# Designing a minibinder for a bacterial DUF4440 domain-containing protein

Target sequence: MTNESIREFFLRYEQFFMQSLDGDVDVDEISSLYAQEFIAASPMGTMSGKNDHQFQQALVQGYEQYRQIGTKKMTVRSVKTSPIDELHCVAHVAWTATYATAEKSNIAIDFEVHYLMQELGGKLQIFGWIAGDEQKLLKDYGVIKASD

Starting binder: MSEELKKIKEKYEKEDPKNGKFFVFIYFVLHNVFNRSDEQIEKIFRKYGDWLIGNAPYFLPIFLF

A model of the two together, with the target as the first chain:
Amino acid sequence: MTNESIREFFLRYEQFFMQSLDGDVDVDEISSLYAQEFIAASPMGTMSGKNDHQFQQALVQGYEQYRQIGTKKMTVRSVKTSPIDELHCVAHVAWTATYATAEKSNIAIDFEVHYLMQELGGKLQIFGWIAGDEQKLLKDYGVIKASD
Amino acid sequence: MSEELKKIKEKYEKEDPKNGKFFVFIYFVLHNVFNRSDEQIEKIFRKYGDWLIGNAPYFLPIFLF
């Protein structure tokens, strides 16, 4: 794997996200970005899941929720890699989410996700991700308020 | 879904009917994708529920991709 291939992977991820916001969710294409098994970790804890029909249903429902809250864009600002070995790296992806609500347009939130990347049989896949302290980030942007 | 989770869902629905959809989605992800038991999900909602539900209508960056 190369830094260029990892960057291209996340630009493809961005494209699938944007297509899914428009209401056309290709679950086969999106689920192909993930390994058969994965972990999600954050300050809230660690959970494991499988790339199965339940995950595909969560993808469809998740994009519906993103549309309902007014998500307009999800864009990659940068991709940096920390290599582990020939088949593994950590991809540090900086994202910007843009929202438009009835009350306020063009709310932009910058955040980072650290993806555990694996290349098996020449195919790049996410086998886990580490979300930062998004509660602190949302407080810093003034997004987390009581009942709003 | 356990009786305790139903009570938690009803609490949030009374605050805003839209919270029912966010609760069901979060429950589905935790239970069906991440294999959390109803007891584990109760603990998550007791500790993080106001944050998860109260901010979901505007911003939803957590757990999901």

All structures and effects on binding here are computed predictions, not measurements.

## Helices 2 and 3

Binder Y48, in helix 3, rests against target M44. Should we expect Y48R to bind less well than its parent, the best design so far? Yes, weaker binding is predicted, so the parent stays. Arginine still reaches M44, and the binder's F65 backbone gains a hydrogen bond to target W129, but an aromatic ring may suit the methionine better.

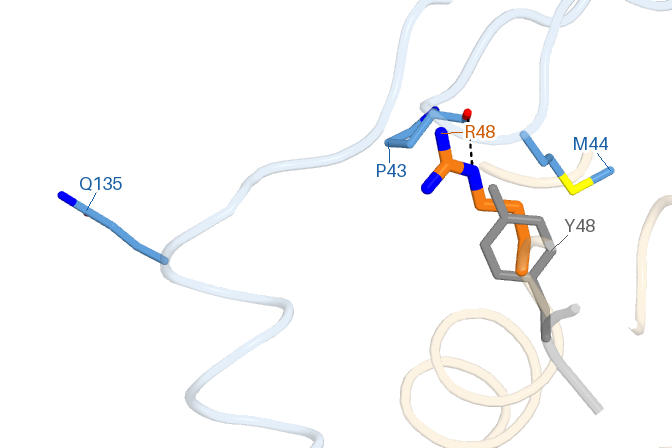
Y48R near target P43, M44 and Q135, with the old side chain gray, the new one orange and target residues blue. Throughout, dashed lines are the polar contacts of just the one model drawn; the discussion ignores those that don't recur across predictions.

Binder N32, in helix 2, hydrogen-bonds to target Q54. What happens to binding in the N32E mutant? It likely goes down. Glutamate still touches Q54 but loses the bond, perhaps because it is longer.

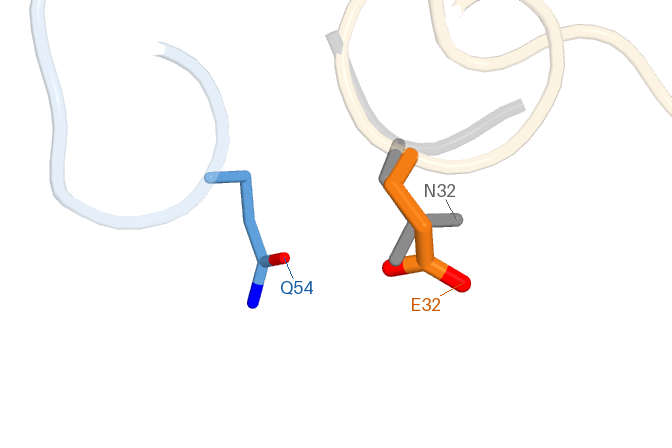
N32E beside target Q54.

In helix 2, binder K21 grazes target Q65 and Q68, while binder F34 lies against target F38, A40, M47, S48 and W129. What does K21G+F34N do to affinity? It lowers predicted affinity sharply, leaving no reliable pose. Lost hydrophobic packing or a helix loosened by glycine could be responsible.

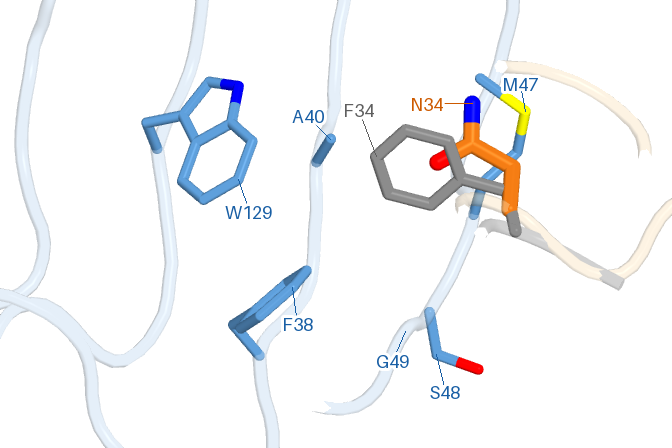
F34N laid onto the parent's pose, near target F38, M47 and W129.

Binder F28 in helix 2 contacts target Q57 and A58, and binder Y58 in helix 5 skims target I69, Y99, T101 and E103. Does F28W+Y58I at least match the parent? No, it is predicted to fall far short. The binder cannot be placed reliably, so contacts offer no explanation.

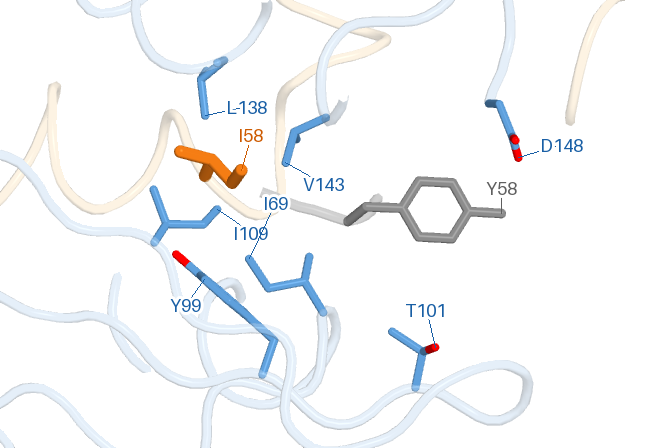
Y58I laid onto the parent's pose, near target I69, Y99 and T101.

Binder loop residue R36 leans on target M47, and binder Y48 on target M44. Would switching to R36A+Y48R improve binding? No, a large setback is predicted, with an uncertain pose. Y48R alone costs less, suggesting that R36 also contributes.

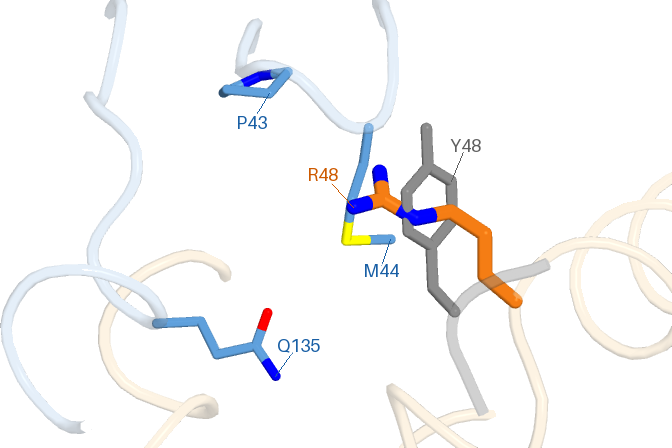
Y48R near target P43, M44 and Q135.

## Helix 5 and the adjoining loops

Binder loop residue N55 touches target I144, and binder P61 in helix 5 touches target E134. Should we expect N55L+P61F to bind less well? No, better binding is predicted, and this mutant becomes the parent. Binder F61 meets target F17 and Y66, with a backbone hydrogen bond to the latter, while L55 finds no lasting partner. Binder Y58 gains contact with target Y99, and binder F22 loses target I69. Aromatic packing plausibly helps, though neither replacement is tested alone.

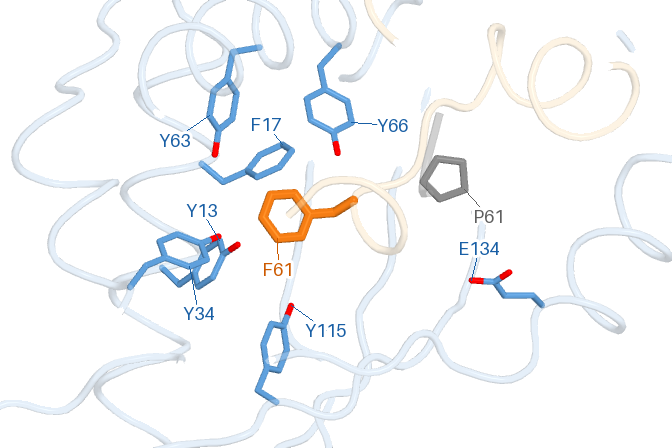
P61F among target Y13, F17, Y66 and E134.

Binder I62, in helix 5, sits against target A131 and E134. What happens to binding with I62V? It likely stays put, and the parent is retained. Valine makes no consistent contact, and binder F61 loses its bond to target Y66, so these interactions seem dispensable here.

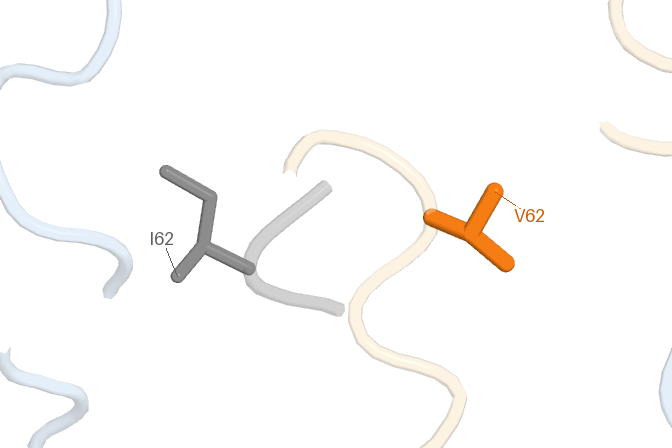
I62V, with the parent laid onto the mutant's pose.

Binder F34 covers the target strands around F38 and M47, while the binder's terminal F65 brushes target Y13, Y34, Y115 and W129. What does F34Q+F65Y do to affinity? Predicted affinity plunges, and no dependable pose emerges. As with F34N, a polar amide may fit the hydrophobic patch poorly, but F65Y could share the blame.

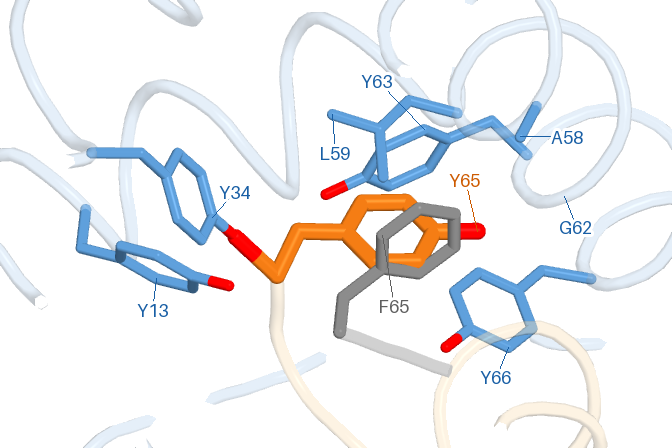
F65Y near target Y13, Y34 and L59.

Binder I44 in helix 3 grazes target M44. In helix 5, F59 skims target Y66, I69 and Y99, and binder F63 skims target W129 and E134. Is I44Q+F59L+F63L at least as good as the parent? No, its predicted binding falls short. Binder Q44 has no stable contact, L59 retains only target Y99, and L63 keeps both faint contacts. Small losses may add up.

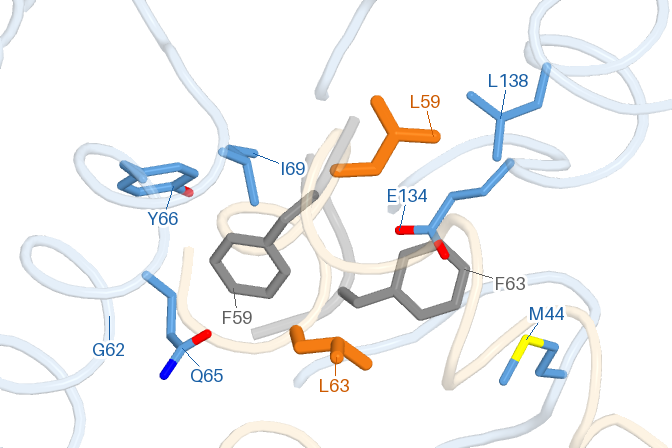
F59L and F63L near target M44, Y66, I69 and E134.

## Contacts around target M44, Q54 and Q65

Binder Y48 now hydrogen-bonds to the target's P43 backbone and rests on target M44. Would switching to Y48W improve binding? No, it is a lateral move by prediction and is not kept. Tryptophan loses the bond but lies against both residues, suggesting that the aromatic surface matters more.

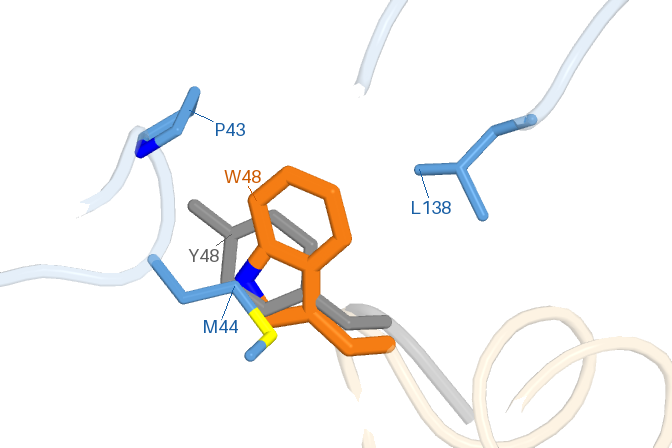
Y48W beside target P43, M44 and L138.

Binder F25 in helix 2 covers target Q61, G62 and Q65; binder R36 meets target M47; and L60 in helix 5 brushes target Y66 and F111. Should we expect weaker binding from F25V+R36Q+L60Q? Yes, much weaker binding is predicted, with no trustworthy pose. Reduced nonpolar surface may be responsible, but the replacements cannot be separated.

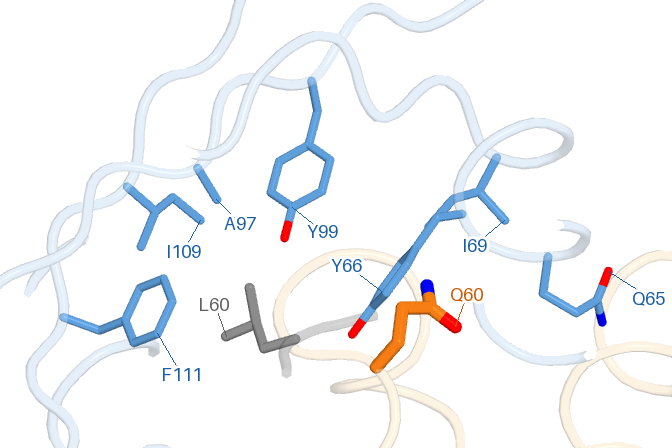
L60Q near target Y66, I69 and F111.

Three binder residues make only glancing contacts: F22 in helix 2 with target Q65, A56 in helix 5 with target I69, and F63 with target W129 and E134. What happens to binding with F22Y+A56S+F63D? It likely holds level, and the parent stays. Binder D63 hydrogen-bonds to target Y13, Y34 and Y115, and through its backbone to W129. Binder Y22 settles against target Q65, while S56 remains peripheral. The cost of burying a charge, and binder F61's separation from target Y66, may offset these gains.

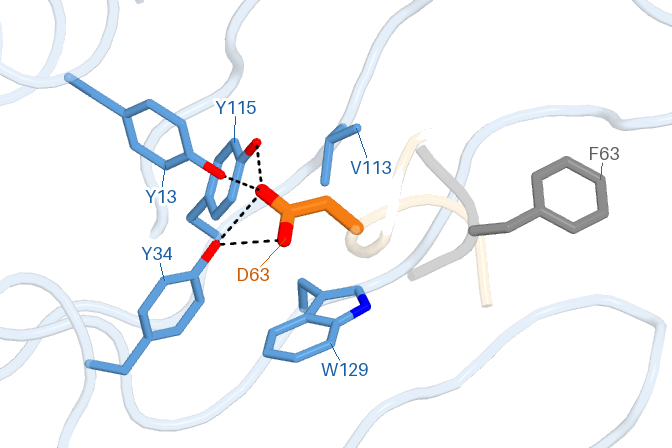
F63D near target Y13, Y34, Y115 and W129, with the parent laid onto the mutant's pose.

Binder F25 lies over target G62, binder loop residue N35 grazes target S48, and binder Y48 holds target P43 and M44. What does F25W+N35P+Y48I do to affinity? It greatly lowers predicted affinity and leaves the pose unresolved. Crowding by tryptophan, a loop strained by proline and the missing ring at 48 are all possible causes.

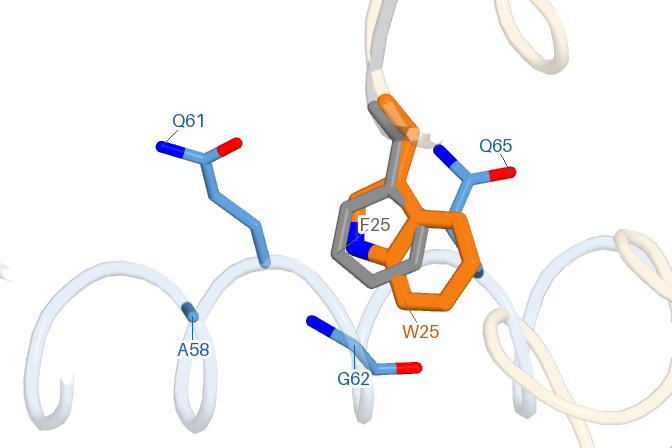
F25W laid onto the parent's pose, near target Q61, G62 and Q65.

Binder N32 still touches target Q54, now without a hydrogen bond. Does N32Q at least match the parent? No, it is predicted to fall short. The contact persists and so does not explain the loss. Since glutamate also fares worse, length may matter more than charge.

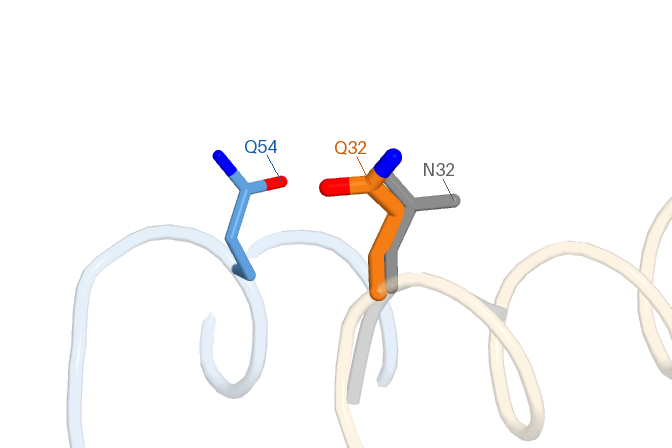
N32Q beside target Q54.

## The C-terminus and the target's aromatic pocket

Binder F65 only brushes target Y13, Y34, Y115 and W129. Would switching to F65G improve binding? Yes, an improvement is predicted, making this the new parent. The pose shifts, and the G65 backbone hydrogen-bonds to target Y13 and Y115. Removing the ring probably lets the chain end approach their hydroxyls.

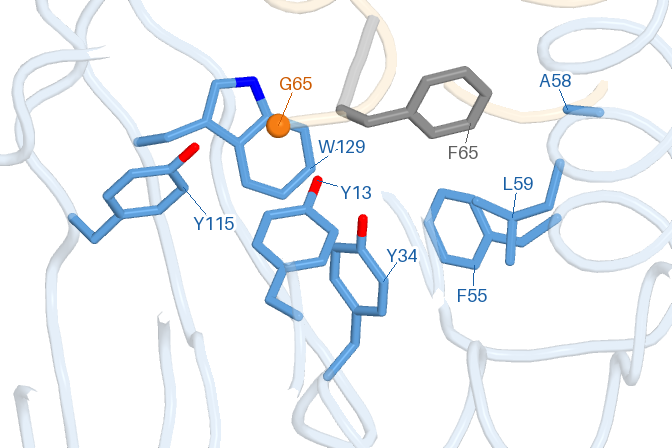
F65G among target Y13, Y34, Y115 and W129.

Binder L55 now contacts target L137, while G65 bonds to those two target tyrosines. Should we expect L55W+G65I to bind less well? Yes, far weaker binding is anticipated. Binder W55 meets target L138 and V143. Binder I65 presses on target Y13, F17 and W95, trading the earlier backbone bonds for one to target Y34, and binder F61 loses target V113. Terminal bulk may disturb the fit, although W55 could also contribute.

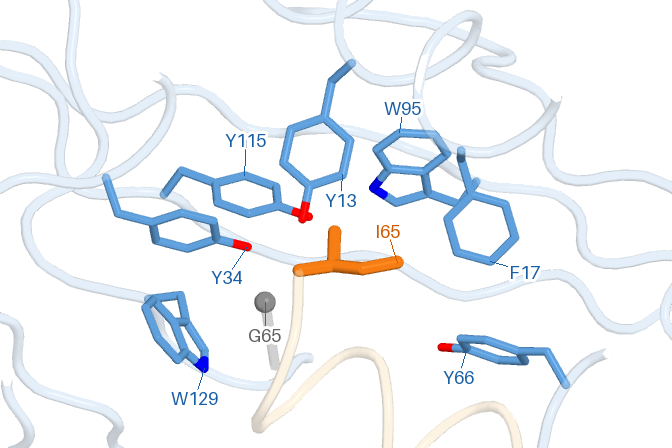
G65I among target Y13, F17, Y34 and W95.

## The edge near target Q68 and I69

In helix 2, binder K18 has no regular partner and F22 contacts target Q65; in helix 5, P57 touches target I69. What happens to binding with K18L+F22L+P57V? It likely goes up, and the mutant is kept. Binder L18 reaches target Q68, L22 makes only light contact, and V57 spans target I69, T71 and Y99. Binder Y58, F59 and F61 gain packing, while N32 leaves target Q54 and binder Y48 and G65 lose bonds to target P43 and Y115, respectively. Broader nonpolar contact may outweigh those losses, but no single replacement can be credited.

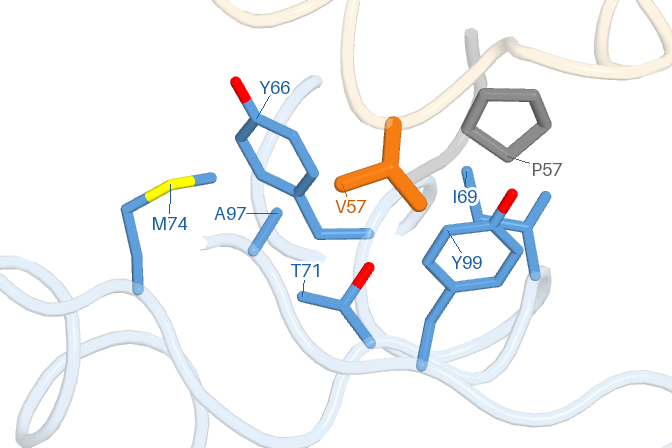
P57V near target I69, T71 and Y99, with the parent laid onto the mutant's pose.

## The whole interface

The best design carries K18L+F22L+N55L+P57V+P61F+F65G and is predicted to bind far better than the starting binder.

Final binder: MSEELKKIKEKYEKEDPLNGKLFVFIYFVLHNVFNRSDEQIEKIFRKYGDWLIGLAVYFLFIFLG

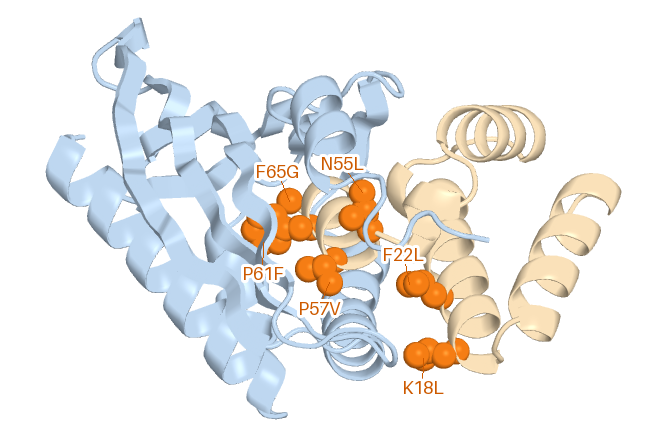
The final complex, with the target pale blue, the binder pale orange and side chains that differ from the start as orange spheres.

The predictions favor a binder that places an aromatic ring at 61 among target Y13, F17, W95 and F111, and ends in a glycine at 65 whose backbone bonds to target tyrosines. They favor an aromatic side chain at 48 against target M44, and the short asparagine at 32.

On evidence from combined replacements, they also favor keeping binder F25 over target G62, binder F34 on the hydrophobic strands and binder R36 beside target M47, with aliphatic side chains at 18 and 57. They argue against arginine at 48, glutamate or glutamine at 32, bulk at 65 and, less directly, polar amides at 34. Extra hydrogen bonds, such as those made by binder D63, do not guarantee better predicted binding.